# Editing an antibody Fv against a PadR transcription regulator

The target was a bacterial PadR N-terminal domain-containing transcription regulator: MASPDALRGHVDAMLLSVLADGPVHGYGAIERIRERSDGALDFPSGTVYPALKRLEGRGLIEGEWASSGRSKRVYRLTPAGTRALADERSDWAATSTVISRVLGAARA

The starting Fv, numbered sequentially along each chain, was: VH: EVQLQQSGAELARPGASVKLSCKASGYTSTYRLMQWVKQRPGQGLEWIGAIGLYNGNTRYIQNFKGKATLTADKSSSTAYMQLSSLASEDSAVYYCARRNYRSPSIGLDYWGQGTSVTVSS VL: DIVMTQSPASLSMAIGEKVTIRCITSTDLEFVLNWYQQKPGEPPKLLISETDDLQPGVPSRFSSSGYGTDFVFTIENMLSEDVADYYCLQGLGGIYTFGGGTKLEIK

In silico complex, binder last:
Amino acid sequence: MASPDALRGHVDAMLLSVLADGPVHGYGAIERIRERSDGALDFPSGTVYPALKRLEGRGLIEGEWASSGRSKRVYRLTPAGTRALADERSDWAATSTVISRVLGAARA
Amino acid sequence: EVQLQQSGAELARPGASVKLSCKASGYTSTYRLMQWVKQRPGQGLEWIGAIGLYNGNTRYIQNFKGKATLTADKSSSTAYMQLSSLASEDSAVYYCARRNYRSPSIGLDYWGQGTSVTVSS
Amino acid sequence: DIVMTQSPASLSMAIGEKVTIRCITSTDLEFVLNWYQQKPGEPPKLLISETDDLQPGVPSRFSSSGYGTDFVFTIENMLSEDVADYYCLQGLGGIYTFGGGTKLEIK
Repeated sequence: MASPDALRGHVDAMLLSVLADGPVHGYGAIERIRERSDGALDFPSGTVYPALKRLEGRGLIEGEWASSGRSKRVYRLTPAGTRALADERSDWAATSTVISRVLGAARA
Repeated sequence: EVQLQQSGAELARPGASVKLSCKASGYTSTYRLMQWVKQRPGQGLEWIGAIGLYNGNTRYIQNFKGKATLTADKSSSTAYMQLSSLASEDSAVYYCARRNYRSPSIGLDYWGQGTSVTVSS
Repeated sequence: DIVMTQSPASLSMAIGEKVTIRCITSTDLEFVLNWYQQKPGEPPKLLISETDDLQPGVPSRFSSSGYGTDFVFTIENMLSEDVADYYCLQGLGGIYTFGGGTKLEIK
């Protein structure tokens, strides 16, 4: 099972994917990744929050402070984020096939 | 619409084992983790651990390592908890619970009705 | 391990009075703390998530506030139907911890 460090280069795509389920705050995104990976991926906030900031700076997601104050920032996909997610899914499908053949995982 | 159906009450002797089940139905195909919680009579709630329904990955709080064994059958969306070496302190109601992934909240929204385990000498 | 100290352990209130329950944590949770109600013979029911988000169908007399390590749960104008046990809960890092609970009774 892959470690969170080995998958850090893919955290941006995972965040886009879980935000496709609807808006949520950063802790909720961490929980969506944990739930969707059946507990295999437990990214620390020190990995996730910089990634959210990076995605927001690229215009792929947008954040809004909740009406209950400035303690909760809720993120959602933008149209550009939706397109980027589709590209990430296509690229991963191709990449994972190639890596699996080189590593011999398909023979298992 | 999501329902967690737990198995029926168990009566066991000290030293025995019991296996409890929790079947998920409704919109459960999007939920992968099942949480387990213990509550002794007149006592508070105590988290036991969690299991991934598709990959079988488990996490336990230290107090329940060796006491509880979590397994799952993904084809039936059913989680199981086996309690071994039963003692009087294991007499409790055991709940399964899950998060509603469609909700923006991250709380445990869905709870089974609980399974009562009674250990009597 | 995160320690959740919930107080009081029990509380007797008259109908119409204000109920106050506190939850003190050993770790900074920011806003990530949930409140549950449990009536006799029933499983816990989520009332409030992320400190102050009332769940659908929960009456507005229920509220909660706090940040970091100190959280307060309030019922304005207690009704007989509010007789229950109440728990705070955190799930940081996928490990859940409940407060010790508060038994709420009618005086």

Every structure and binding outcome here was predicted by computer, and none was measured in the lab.

## Around target E35, D38 and Y27

Judged against the starting baseline, heavy-chain L53R+R99Q with light-chain G94Q gave diminished predicted binding. Heavy-chain R99, in CDR-H3, had rested against target E35, while the other two residues only grazed the target. Losing a positive charge beside that acid may have hurt, but the model could not place this design reliably.

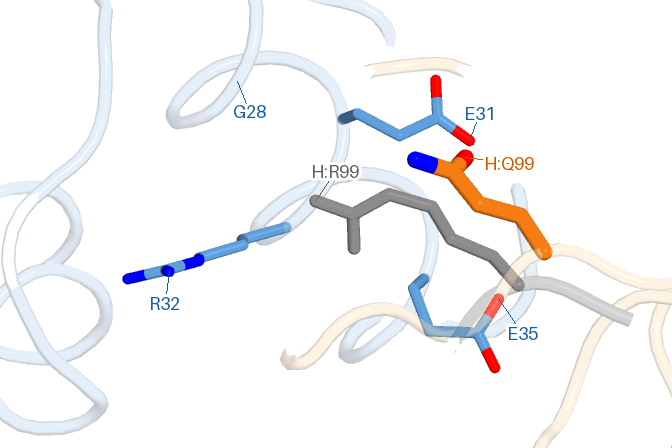
Heavy-chain R99Q near target E31, R32 and E35, with the old side chain gray, the new one orange and the target's residues blue. Each close-up shows one of several predicted models, with close polar atoms joined by dashes; the description keeps to bonds found in a majority of the models.

Next came heavy-chain R32K with light-chain V32L+D53A, and the predicted verdict was roughly neutral. The CDR-H1 lysine gave up the arginine's salt bridge to target D38 and hydrogen bond to the target R36 backbone. The light-chain alanine lost a salt bridge to target K72, while the leucine still lay against target Y27. Neither bridge seemed indispensable, and the baseline stayed.

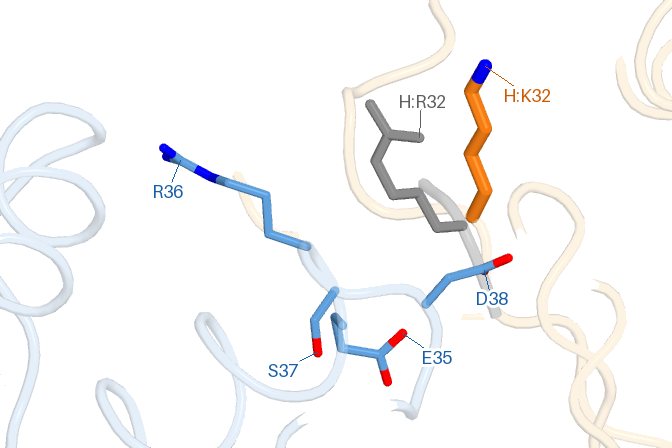
Heavy-chain R32K beside target E35, R36, S37 and D38.

The light-chain V32P design showed greatly reduced predicted binding. This CDR-L1 valine had rested on target Y27, and with proline no dependable complex emerged. Since leucine had kept that contact, the likely trouble was proline's constrained backbone distorting the loop.

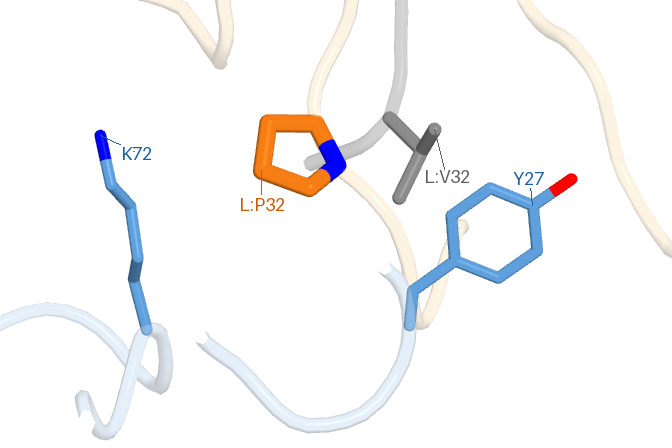
Light-chain V32P near target Y27 and K72.

## CDR-L3 and the helix bearing target E31

With light-chain Y96R, predicted engagement of the target intensified. The tyrosine had made no lasting contact, whereas the arginine formed a salt bridge with target E31, apparently outweighing its closeness to the positive target R34. Heavy-chain R99 also gained a salt bridge to target E35, and heavy-chain Y101 a hydrogen bond to target D21. This design became the baseline.

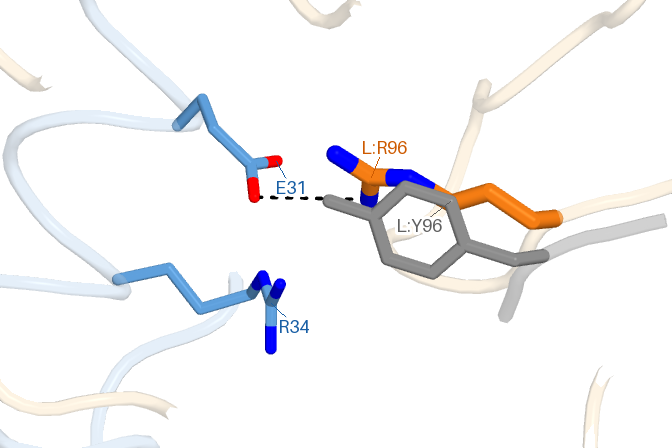
Light-chain Y96R beside target E31 and R34.

Light-chain G93Q was predicted to be an about equivalent binder. The glycine had brushed target D42, and the glutamine merely brushed target R34 as well. There seemed to be room for a side chain but little for it to grip, so the edit was dropped.

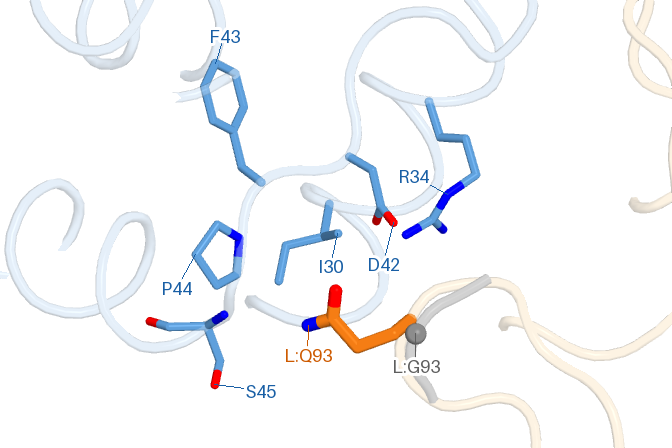
Light-chain G93Q near target R34, D42 and S45.

## The heavy-chain loops and CDR-L1

Heavy-chain G52K+R102I with light-chain F31Y was expected to bind far less tightly than the baseline. Heavy-chain G52 had sat at the edge of target D38, and heavy-chain R102 had hydrogen-bonded to target D21 and R32. Light-chain F31 had nestled among target H25, Y27, S71 and K72. Lysine might have crowded the glycine's space, but the new binding mode was too uncertain to tell.

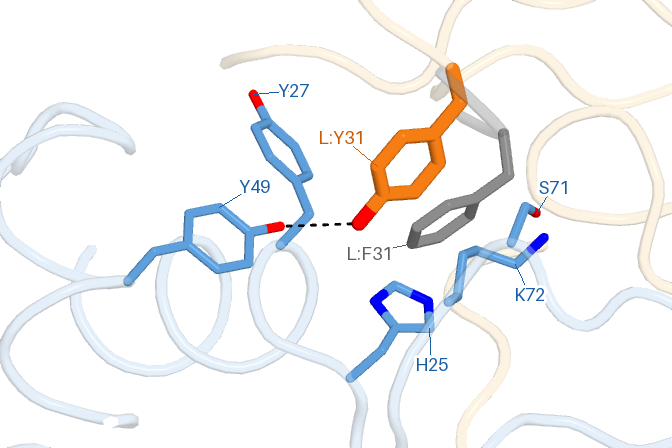
Light-chain F31Y among target H25, Y27, S71 and K72.

Relative to the baseline, heavy-chain L33A+R99Y+R102E sharply diminished predicted binding. Alanine gave up the leucine's packing on target R34, E35 and D38. Tyrosine still touched target E31 but lost the salt bridge to target E35, and glutamate lost the hydrogen bonds to target D21 and R32. Heavy-chain R59 also let go of target D42. Stripping bulk and positive charge from this acid-rich face plausibly combined to do the damage.

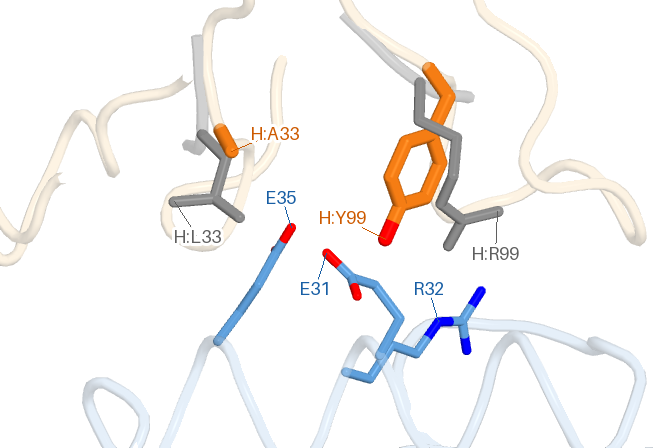
Heavy-chain R99Y and L33A near target E31, R32 and E35, with the old binder laid onto the new pose.

For heavy-chain Y54N+Y101P with light-chain D52N, the computed verdict was about neutral. Proline abandoned the tyrosine's contacts with target D21, R32, E35 and R36, but heavy-chain Y31 picked up much of that surface, perhaps compensating. Heavy-chain N54 gained a hydrogen bond to target D38, and light-chain N52 held target K72 by a hydrogen bond in place of a salt bridge. The baseline stayed.

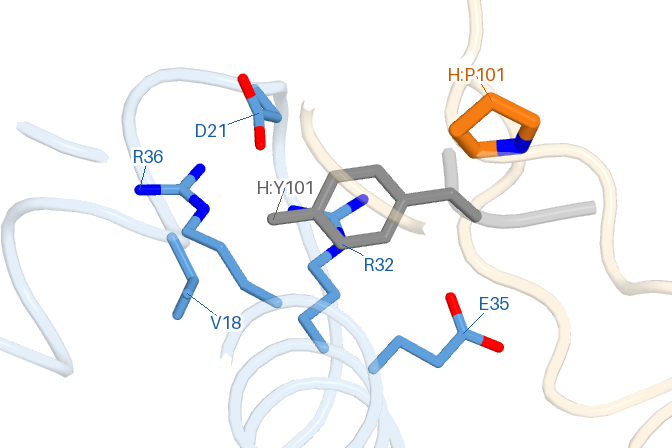
Heavy-chain Y101P near target D21, R32, E35 and R36.

The light-chain F31V+S49G+R96A design showed much weaker predicted binding, with no trustworthy placement on the target. It removed both the aromatic ring beside target H25 and Y27 and the salt bridge to target E31, while the framework serine had made no stable contact. Losing the arginine was a reasonable suspect given its earlier benefit, though this design could not isolate it.

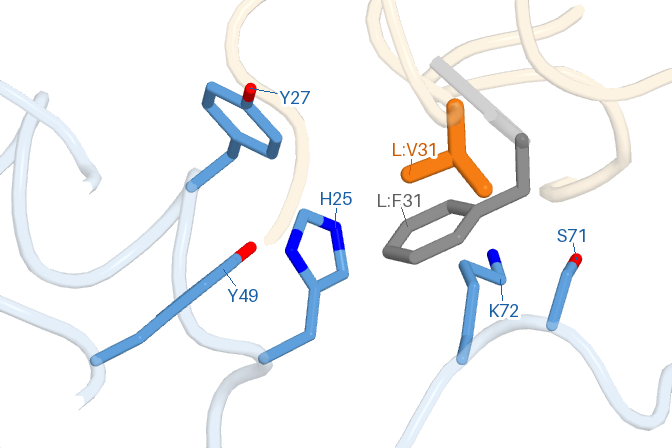
Light-chain F31V among target H25, Y27, S71 and K72.

## CDR-H1 and the light-chain loops

Modelled engagement strengthened with heavy-chain R32F. In this baseline the arginine only skimmed target D38, and the phenylalanine only skimmed target E35, so direct contacts did not explain the gain. The loops may have settled differently: heavy-chain L33 and R59 gained contacts with target G39, while heavy-chain N55 released target D38. The edit was carried forward.

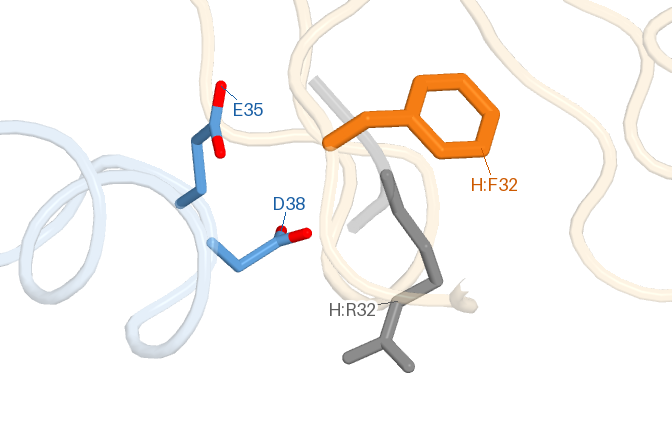
Heavy-chain R32F near target E35 and D38.

Heavy-chain Y31W with light-chain V32A+G93W came out as an impaired binder in the prediction. The heavy-chain tryptophan kept the packing on target R36 and added target E35. Alanine still met target Y27, and the light-chain tryptophan hardly reached target R34 and D42. The contacts offered no clear reason for the decline.

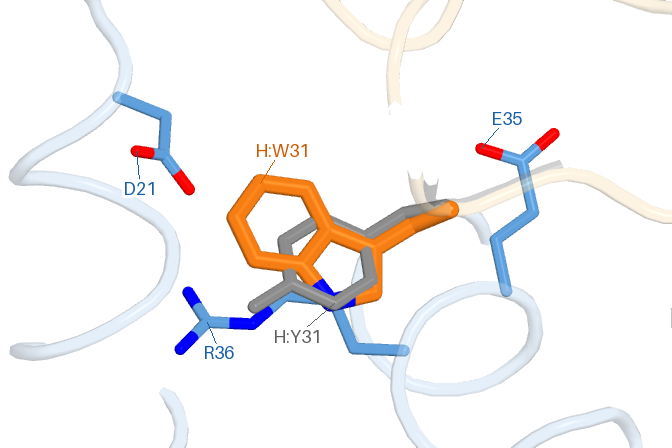
Heavy-chain Y31W near target D21, E35 and R36.

Taken alone, light-chain F31D was expected to bind about as tightly as the baseline. The ring's packing on target H25, Y27, S71 and K72 gave way to a salt bridge with that lysine, and light-chain E30 shifted from target Y27 to S45. Charge pairing apparently could stand in for aromatic packing here, but the phenylalanine was retained.

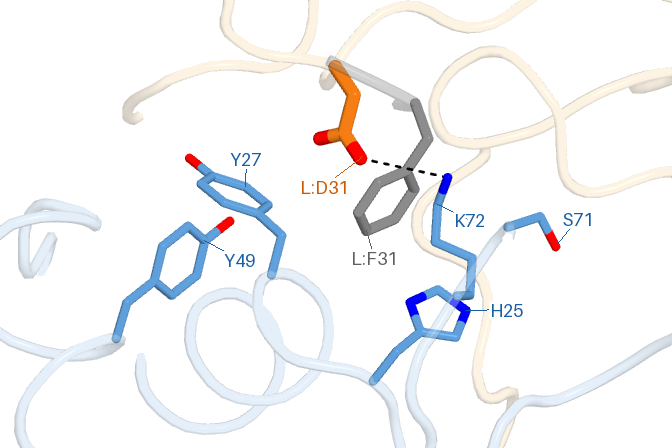
Light-chain F31D among target H25, Y27, S71 and K72.

## CDR-H2, CDR-H3 and their neighbours

Against the baseline, heavy-chain Y54N+R102F+P104Q conferred improved predicted binding. Asparagine added a side-chain hydrogen bond to target D38, an acid well suited to its amide. Phenylalanine packed against target D21 and glutamine against target P23, while both positions kept their backbone hydrogen bonds, to target R32 and H25 respectively. No edit could be credited alone, and all three entered the baseline.

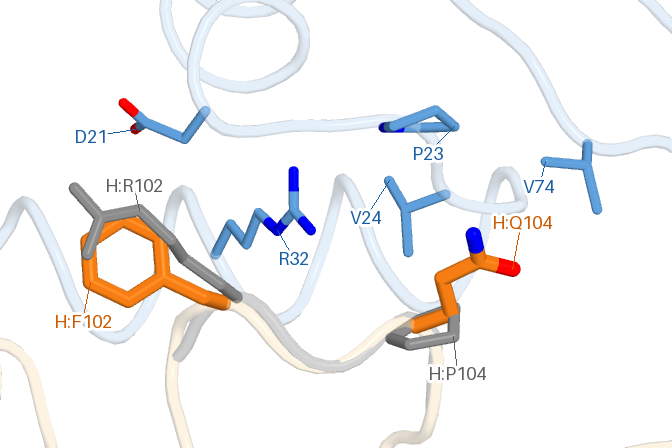
Heavy-chain P104Q and R102F near target D21, P23, V24 and R32.

The predicted verdict on heavy-chain Y101L+F102T with light-chain D53N was strongly destabilizing. Leucine lost the tyrosine's hydrogen bonds and packing at target D21, R32 and R36, and threonine kept no regular contact. The light-chain salt bridge to target K72 became a hydrogen bond. Earlier designs had tolerated replacing heavy-chain Y101 or light-chain D53, so losing both CDR-H3 rings together, with no apparent compensation, was a plausible cause.

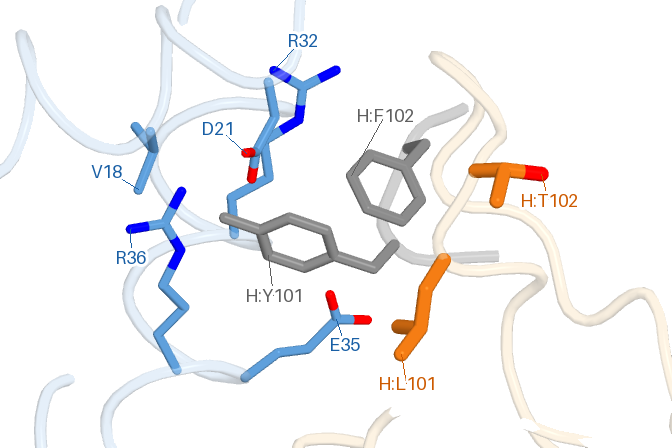
Heavy-chain Y101L and F102T near target D21, R32, E35 and R36.

The heavy-chain F32L+N54F+R99E design showed greatly reduced predicted binding, and its position on the target was unresolved. Heavy-chain F32 had scarcely touched the target, but heavy-chain N54 had hydrogen-bonded to target D38 and heavy-chain R99 had paired with target E35. Phenylalanine lacked the asparagine's amide, and glutamate would probably be repelled by target E31 and E35.

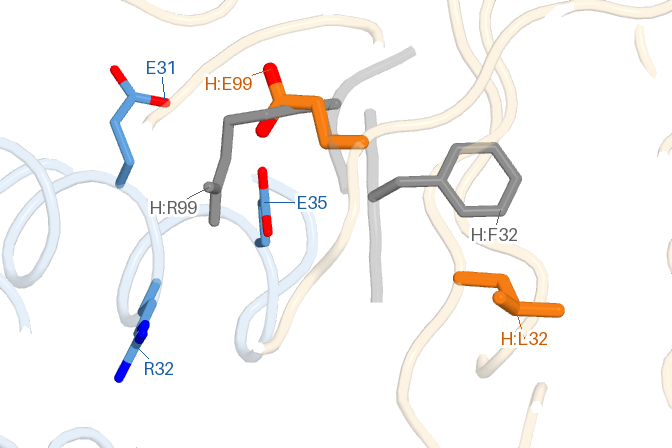
Heavy-chain R99E and F32L near target E31, R32 and E35.

## The whole interface

The best design carried heavy-chain R32F+Y54N+R102F+P104Q and light-chain Y96R. It was predicted to bind far better than the start, with a confidently modelled interface.

Its sequence was: VH: EVQLQQSGAELARPGASVKLSCKASGYTSTYFLMQWVKQRPGQGLEWIGAIGLNNGNTRYIQNFKGKATLTADKSSSTAYMQLSSLASEDSAVYYCARRNYFSQSIGLDYWGQGTSVTVSS VL: DIVMTQSPASLSMAIGEKVTIRCITSTDLEFVLNWYQQKPGEPPKLLISETDDLQPGVPSRFSSSGYGTDFVFTIENMLSEDVADYYCLQGLGGIRTFGGGTKLEIK

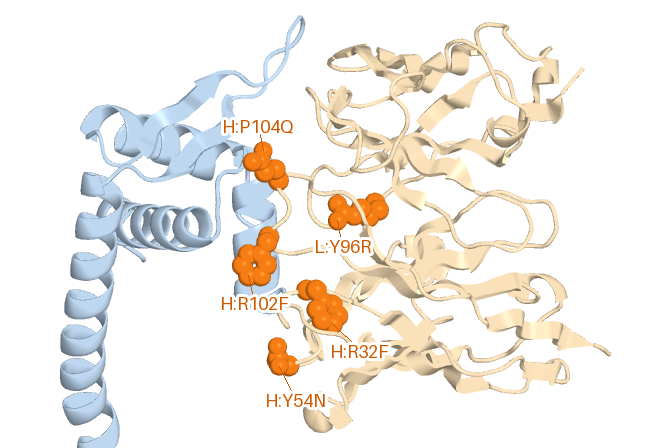
The whole final complex, with the target pale blue, the binder pale orange and the side chains that differ from the start as orange spheres.

The predictions favored positive charge facing target E31 and E35, supplied by light-chain R96 and heavy-chain R99. The evidence for light-chain R96 came from a single edit. Every design replacing heavy-chain R99 lost ground, though always alongside other edits.

Around the target's D38 loop, the favored design offered hydrogen bonds from CDR-H2, including heavy-chain N54, with hydrophobic packing from heavy-chain L33 and a salt bridge from heavy-chain R59 to target D42. Aromatic heavy-chain Y101 and F102 covered the patch at target D21, R32 and R36, and heavy-chain Q104 reached target P23. Phenylalanine was preferred to arginine at heavy-chain 32, probably for indirect reasons.

On the light-chain side, target Y27 met a nonpolar residue at light-chain 32, and target K72 met the acids at light-chain 50, 52 and 53, with some tolerance for losing a salt bridge. Light-chain 31 worked about equally as phenylalanine or aspartate.

The predictions argued against proline at light-chain 32 and, less directly, against removing the arginines facing target E31 and E35 or both CDR-H3 rings at once. Extra bulk at light-chain 93 brought no predicted benefit.